Target: EVE domain-containing protein, from Streptosporangiales.

Target sequence: MWIVKEPSSYLLILGDRQAIAWVLREQRMAFPPTSRSEIAQVRPGDELLIYTTRGAYRNPTRDRGRVIGRAVVTSDVRPLDEPVRIAGREYPTGCNLRVDQLVPWGSGVELQPLVARLDAFPNPAAWSIMLRRALLRLSAKDAALLWERLASLSGGLSVNLPGYLAQDRPPATHASRGTC

Starting binder, a 63-residue minibinder: SILDEIRRYLRYLMEAYPEPDEESDRRLMEEMERAAREFAARGAGDEFKRQFGLNFESIDFPR

Every structure and every effect described here is computed, not measured: a plausible prediction from a structural model that no experiment has checked.

## L54I and S58H

Both mutations fall on the binder's third helix. Leu54 lies against target Arg54 and Gln112, and its backbone hydrogen-bonds to Arg54. Ser58 only grazes target Thr53 and Gly55.

Together, L54I and S58H are expected to hurt binding badly, and the starting design remains the incumbent. The model finds no reliable placement for this design, so there are no new contacts to compare. Histidine is much bulkier than serine and may crowd the site, but the pair cannot be separated.

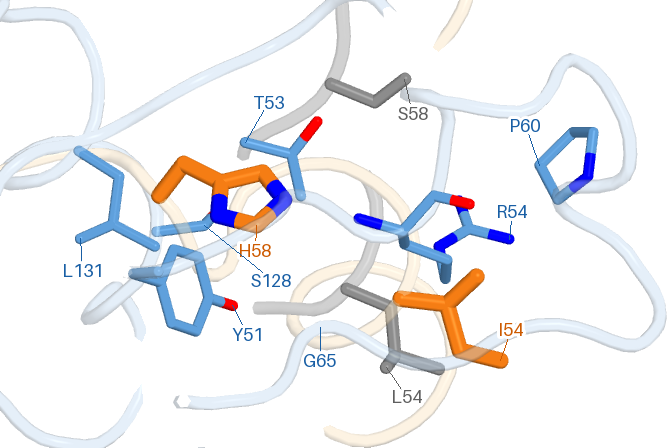
L54I and S58H, laid onto the earlier design's pose, with the old side chains gray, the new ones orange and target residues, including Arg54, Thr53 and Pro60, blue. Only one of the repeated predictions is pictured each time, with dashes for its possible hydrogen bonds; a bond that most other predictions lack is treated as absent in the text.

## E22M and E57D

Glu22, on the second helix, lies at the edge of target Arg36. Glu57, on the third, hydrogen-bonds to target Tyr51 and lies among Thr53, Arg54, Trp127, Ser128 and Leu131. E22M removes a negative charge; E57D keeps the charge on a shorter side chain.

Predicted affinity falls steeply, and the incumbent stands. Again the binder has no dependable modelled position. Losing a negative charge near Arg36 probably does not help, though how much each mutation contributes is unknown.

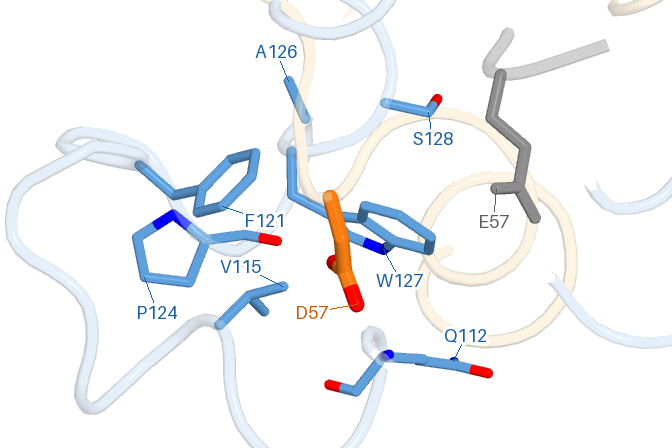
E57D, laid onto the earlier design's pose, with target Trp127, Ser128 and Ala126 among the residues drawn.

## G53N and S58T

Gly53, on the third helix, has no side chain to offer; its backbone hydrogen-bonds to target Trp127 and Ser128. G53N adds an amide there. S58T adds a methyl group to the serine that grazes Thr53 and Gly55.

The modelled interface improves greatly, and both mutations carry forward in a new incumbent. The Asn53 side chain now hydrogen-bonds to Ser128 and to the backbone of Ala125, Trp127 and Ser128, while Thr58 rests against Arg54, Gly55 and Pro60. The binder also shifts, costing Phe52 and Phe56 their backbone hydrogen bonds to Ser128. The new amide likely supplies much of what glycine could not, but the two mutations are not tested apart.

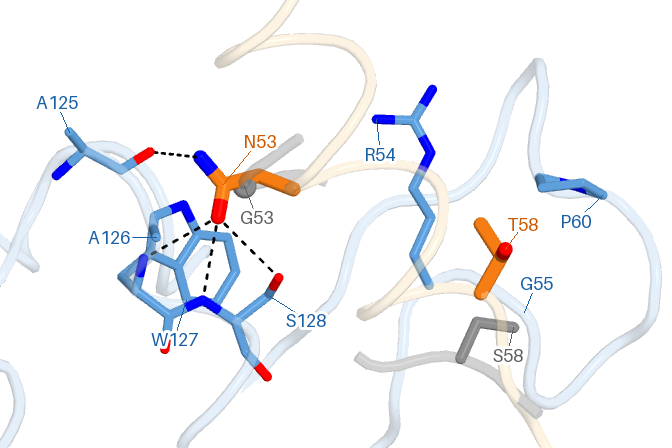
G53N and S58T, with target Ala125, Trp127, Ser128, Gly55 and Pro60 among the residues drawn.

## F52Y and D60Y

Phe52, on the third helix, sits against target Ala126. Asp60, in the loop that follows, touches Gly15 and forms a salt bridge with target Arg58. F52Y adds a hydroxyl to the ring; D60Y trades a charge for an aromatic ring.

This design is predicted to impair binding, so the incumbent is kept. Tyr52 still meets Ala126, but Tyr60 makes only slight contact with Gly15 and Thr53. Glu57 gains a salt bridge with Arg54, while Asn53 loses its packing against Ala126 and Trp127. The likeliest cost is the lost charge pairing with Arg58, since tyrosine is neutral.

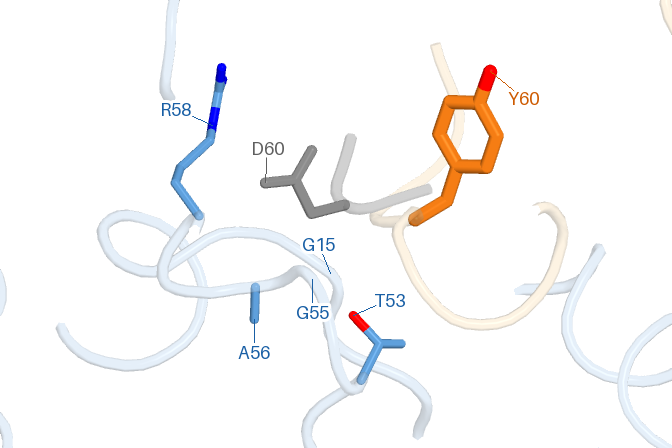
D60Y, with target Gly15, Thr53 and Arg58 among the residues drawn.

## E22K, K49R and E57W

Glu22 still lies near target Arg36, and Lys49, on the third helix, touches Ala125. Glu57 hydrogen-bonds to Tyr51 and to the backbone of Arg54, and lies against Arg54, Trp127 and Leu131. E22K reverses a charge, K49R preserves one, and E57W replaces an acid with a large aromatic ring.

A large predicted loss follows, and none of the three is kept. The model cannot place the binder firmly. Tryptophan lacks the acid group that glutamate uses at this spot, and lysine brings positive charge towards Arg36; either could plausibly contribute.

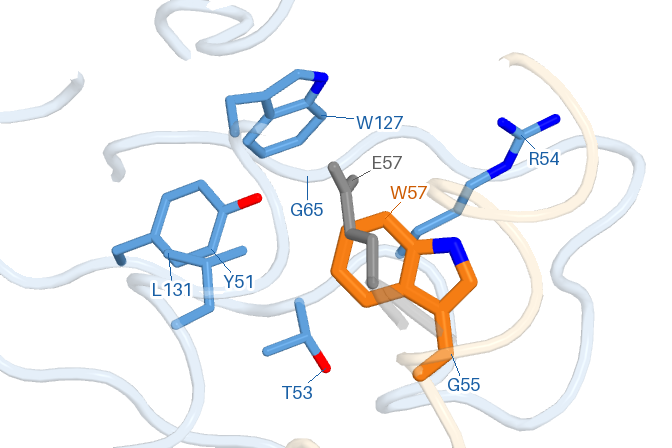
E57W, with target Tyr51, Arg54, Trp127 and Leu131 among the residues drawn.

## Y17F and L54E

Tyr17, in the loop before the second helix, hydrogen-bonds through its backbone to target Arg132. Leu54 lies against target Arg54. Y17F removes a hydroxyl, and L54E puts a negative charge where a nonpolar side chain was.

Predicted affinity drops heavily, leaving the incumbent in place. No trustworthy pose emerges. Opposite charges attract, so glutamate beside Arg54 might have looked favorable; the contacts do not explain why the design fares so poorly.

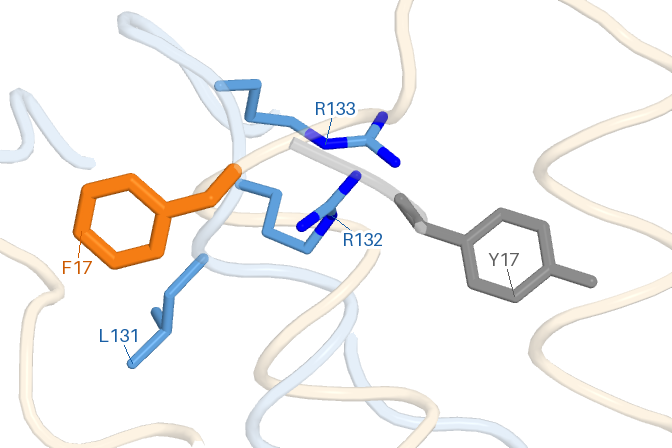
Y17F, laid onto the earlier design's pose, with target Leu131, Arg132 and Arg133.

## P20D, E57D and F61Y

Pro20, in the loop before the second helix, rests on target Arg132. Glu57 holds the contacts with Tyr51, Arg54, Trp127 and Leu131 described above. Phe61, near the binder's C-terminus, skims Gly15. P20D introduces a negative charge, E57D shortens an acid, and F61Y adds a hydroxyl.

The design is predicted to improve binding, and all three mutations join the incumbent. Asp20 forms a salt bridge with Arg36, and its backbone hydrogen-bonds to Thr34 and Arg36. Asp57 keeps its predecessor's contacts and adds backbone-to-backbone hydrogen bonds with Arg54 and Gly55. Tyr61 moves onto Arg132, while Glu22 gains salt bridges with Arg36 and Arg133. Added negative charge facing these arginines is a reasonable explanation. E57D also appeared in the failed pairing with E22M, so its effect may depend on its surroundings.

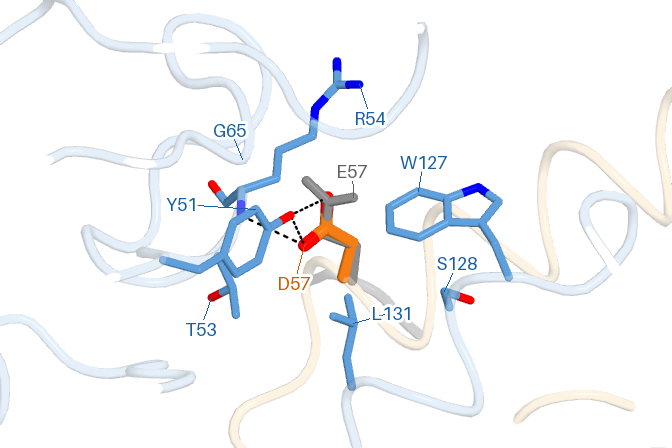
E57D, with target Tyr51, Arg54, Trp127 and Leu131 among the residues drawn.

## D20L and L28W

Asp20 now forms a salt bridge with target Arg36, and its backbone hydrogen-bonds to Thr34 and Arg36. Leu28, on the second helix, sits against Ile129 and Arg132. D20L removes the charge; L28W greatly enlarges a nonpolar side chain.

Together they are expected to hurt severely, and the incumbent is unchanged. The modelled binder has no settled position. Leucine cannot pair with Arg36, and tryptophan may be too large beside Ile129, but the design does not show which matters more.

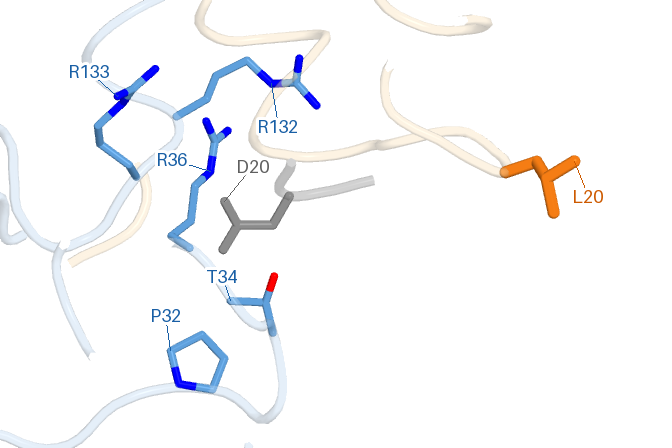
D20L, laid onto the earlier design's pose, with target Thr34, Arg36 and Arg132 among the residues drawn.

## F52Y and L54W

Phe52 now meets both Ala126 and Ile129 of the target, while Leu54 lies on Arg54. F52Y adds polarity to one ring, and L54W swaps leucine for a much larger one.

The modelled interface deteriorates greatly; neither mutation is retained. Tyr52 keeps Ala126 but loses Ile129, although its backbone gains a hydrogen bond to Ser128. Trp54 still covers Arg54. Elsewhere, Glu22 loses its salt bridges with Arg36 and Arg133, a likely part of the penalty because those charges no longer pair.

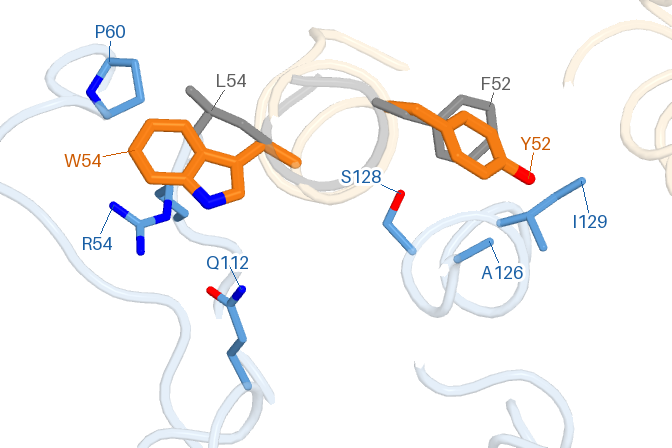
F52Y and L54W, with target Arg54, Ala126, Ser128 and Ile129 among the residues drawn.

## Y17F and D21S

Tyr17 reaches target Arg132 through a backbone hydrogen bond. Asp21, its neighbor in the same loop, lies at the fringe of Arg36. Y17F removes the ring's hydroxyl, and D21S replaces an acid with a small, neutral side chain.

Predicted affinity rises, and both mutations enter the incumbent. Phe17 keeps the backbone hydrogen bond, and Ser21 skirts Ser35 and Arg36. Nearby, Asp20 gains a backbone hydrogen bond to Ser35, and Ser24 gains a hydrogen bond to Arg132. The tyrosine hydroxyl is probably dispensable, since the recorded contact comes from the backbone; the source of the gain is less clear.

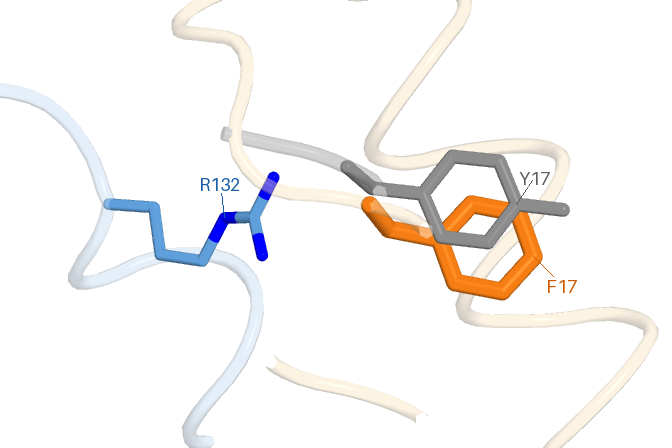
Y17F, with target Arg132.

## E19A and M32F

Glu19, in the loop before the second helix, hydrogen-bonds through its backbone to target Arg132. Met32, on that helix, touches Ala126. E19A trims an acid to a methyl group; M32F replaces a flexible nonpolar chain with an aromatic ring.

Binding is predicted to improve, and both mutations carry forward. Ala19 now rests on Arg132, and Phe32 covers Ala125 as well as Ala126. Pro18 and Tyr61 gain backbone hydrogen bonds to Arg132 and Arg89, respectively. Against this, Asp20 loses its salt bridge with Arg36, and Ser24 its hydrogen bond to Arg132. The broad nonpolar ring probably suits the two alanines, though E19A may also contribute.

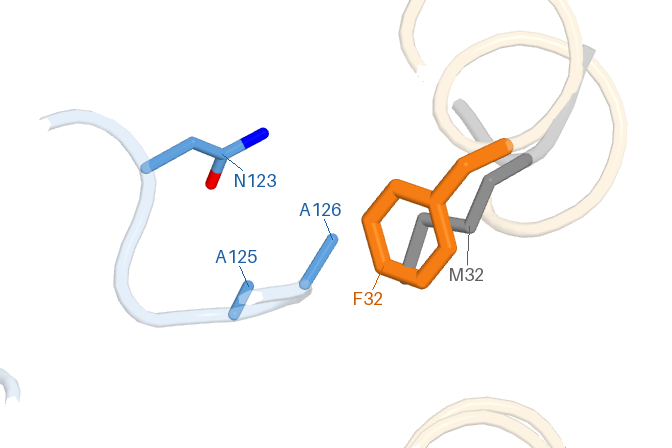
M32F, with target Asn123, Ala125 and Ala126.

## F17Y and N53T

Phe17 holds Arg132 through its backbone. The Asn53 side chain hydrogen-bonds to Ser128 and to the backbone of Ala125, Trp127 and Ser128. F17Y restores a hydroxyl, while N53T exchanges an amide for a smaller side chain with a hydroxyl and a methyl.

This pair is expected to hurt, and the incumbent holds. Tyr17 keeps its backbone hydrogen bond, but Thr53 retains only packing against Trp127. Losing the amide's hydrogen bonds is the probable main cost, although F17Y could add to it.

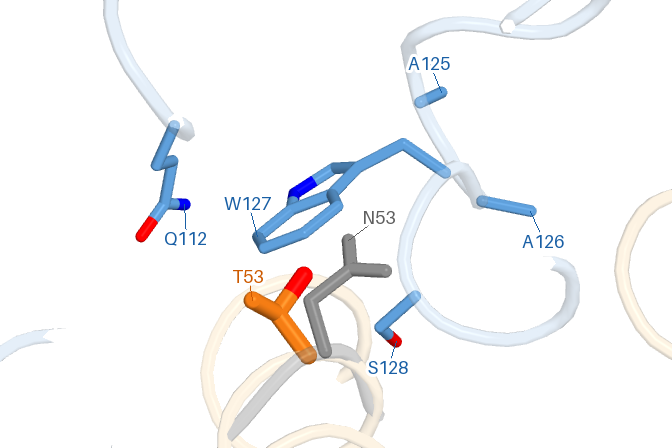
N53T, with target Ala125, Ala126, Trp127 and Ser128 among the residues drawn.

## D57Q and P62F

Asp57 hydrogen-bonds to Tyr51 and around the Arg54 and Gly55 backbone, and lies against Arg54, Trp127 and Leu131. Pro62, near the C-terminus, rests on target Arg89. D57Q replaces the acid with a longer, neutral amide; P62F adds an aromatic ring.

There is a predicted loss, and the incumbent remains. Gln57 keeps only packing against Arg54 and Trp127, while Phe62 finds no lasting contact. Phe56 and Thr58 also lose their contacts with Ser128 and Pro60. Glutamine lacks aspartate's negative charge, a likely disadvantage beside Arg54, but P62F may share the blame.

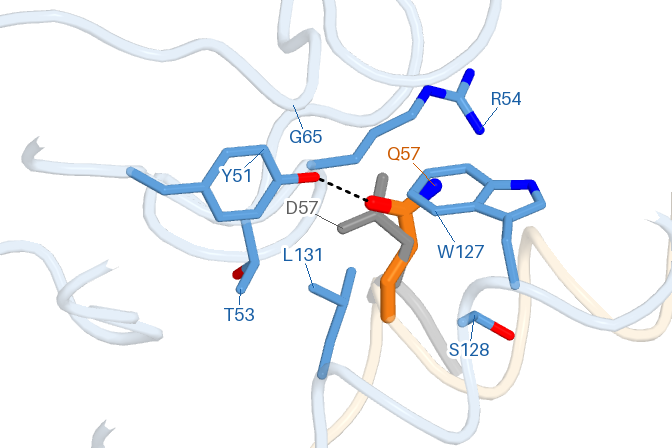
D57Q, with target Tyr51, Arg54, Trp127 and Leu131 among the residues drawn.

## A19L and F32Q

Ala19 rests on target Arg132, and Phe32 covers Ala125 and Ala126. A19L enlarges a nonpolar side chain; F32Q replaces an aromatic ring with a polar amide.

The pair is predicted to impair binding severely, and neither mutation is adopted. Leu19 stays on Arg132, but Gln32 reaches only Ala126. Asp60 and Tyr61 lose their backbone hydrogen bonds to Arg89, despite small gains elsewhere. A polar amide is probably a poor match for the alanines.

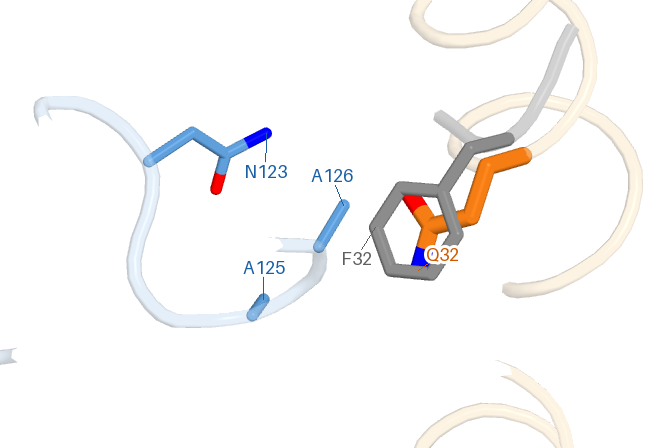
F32Q, with target Asn123, Ala125 and Ala126.

## F17V and F32L

Phe17 holds Arg132 through its backbone, and Phe32 covers Ala125 and Ala126. Both mutations replace an aromatic ring with a smaller, branched nonpolar side chain.

Predicted affinity falls far, so the incumbent stays. Val17 retains the backbone hydrogen bond, but Leu32 has no lasting contact with the target. Met29 and Phe52 also lose contacts with Asn123 and Ile129. Leucine is nonpolar, so reduced size is the likelier problem at position 32; the smaller residue at 17 may matter too.

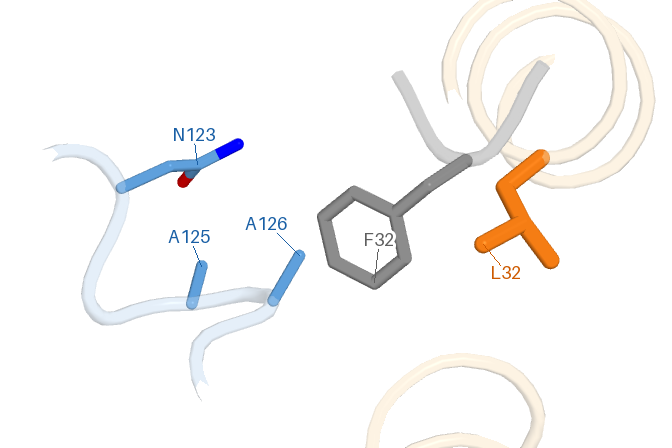
F32L, with target Asn123, Ala125 and Ala126.

## D25S, L28G and R63E

Asp25, on the second helix, forms salt bridges with target Arg36, Arg132 and Arg133 and touches Ile129, which Leu28 also covers. Arg63, at the C-terminus, lies against Ile13, Arg133 and Ala134 and hydrogen-bonds to the backbone of Leu131. D25S removes a charge, L28G removes a side chain, and R63E reverses a charge.

The combination is expected to hurt greatly, and the incumbent is untouched. The model offers no solid placement. Loss of Asp25's charge before several arginines is a plausible cause, but the other mutations also strip away established contacts.

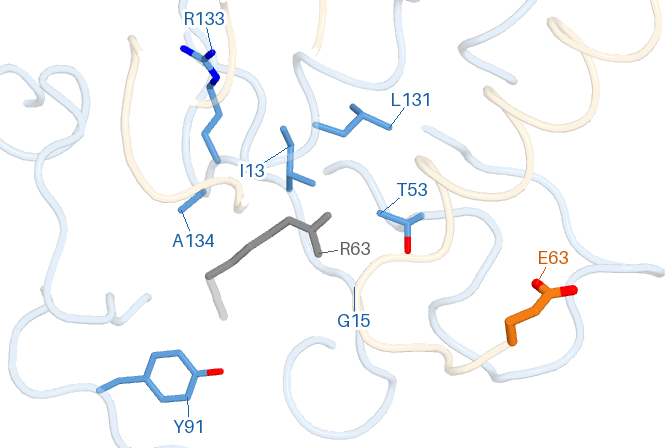
R63E, laid onto the earlier design's pose, with target Ile13, Leu131, Arg133 and Ala134 among the residues drawn.

## E22Q and D25G

Glu22 forms salt bridges with target Arg36 and Arg133, though it also lies near the like-charged Glu38. Asp25 pairs with Arg36, Arg132 and Arg133 and touches Ile129. E22Q neutralizes one acid, and D25G removes the other's side chain entirely.

A large predicted loss results, and the incumbent is retained. No credible pose is found. Removing two negative charges from an arginine-rich patch is the probable reason, even if relief from Glu38 offsets a little of it.

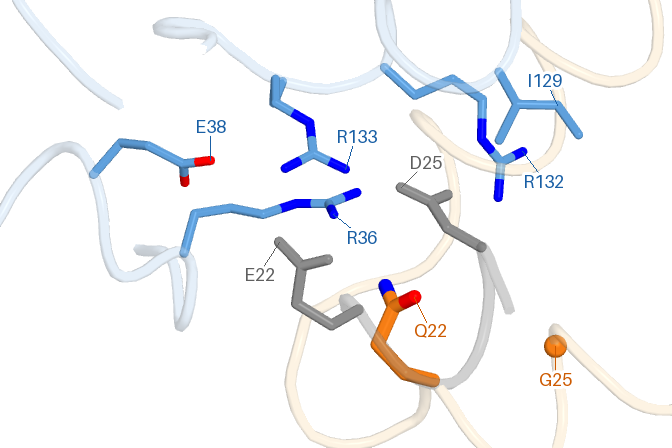
D25G and E22Q, laid onto the earlier design's pose, with target Arg36, Glu38, Ile129, Arg132 and Arg133.

## The best design and what this target wants

The best design is the incumbent completed by E19A and M32F. It carries Y17F, E19A, P20D, D21S, M32F, G53N, E57D, S58T and F61Y, and its predicted affinity is far above that of the starting design.

Final binder: SILDEIRRYLRYLMEAFPADSEESDRRLMEEFERAAREFAARGAGDEFKRQFNLNFDTIDYPR

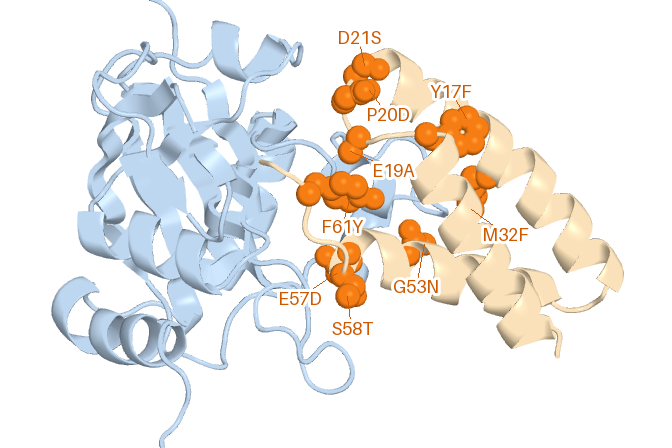
The whole final complex, with the target pale blue, the binder pale orange and the side chains that differ from the start shown as orange spheres.

The predictions favor negative charge facing target Arg36, Arg132 and Arg133. Glu22 and Asp25 carry that role, and every design that neutralizes, reverses or removes either charge does far worse, always alongside other mutations. Asp20 arrives in an improved design, but its salt bridge later disappears without preventing another gain, so its charge looks helpful rather than essential.

Position 32 favors a large nonpolar side chain over Ala125 and Ala126: phenylalanine accompanies a gain over methionine, while designs with glutamine or leucine fall far behind. Leu28 and Phe52 cover neighboring nonpolar surface. Tryptophan or glycine at 28, and tyrosine at 52, appear only in losing designs, so keeping the original residues is the safer choice.

On the third helix, Asn53 is favored for its side-chain hydrogen bonds to the Ala125–Ser128 stretch; glycine and threonine lack them. Position 57 favors an acid near Tyr51 and Arg54, with aspartate preferred in the improved background and tryptophan or glutamine best avoided. Leu54 should stay: isoleucine, glutamate and tryptophan all accompany large losses, though never alone. Threonine at 58 accompanies a gain, whereas histidine appears in a losing pair.

In the loops, the backbone at position 17 holds Arg132 whichever side chain is present, yet phenylalanine is the choice in the best design. Near the C-terminus, Asp60 pairs with Arg58 and Arg89, while Pro62 and Arg63 add contacts worth preserving. Because most mutations are tested in company, these are preferences to build on, not isolated effects.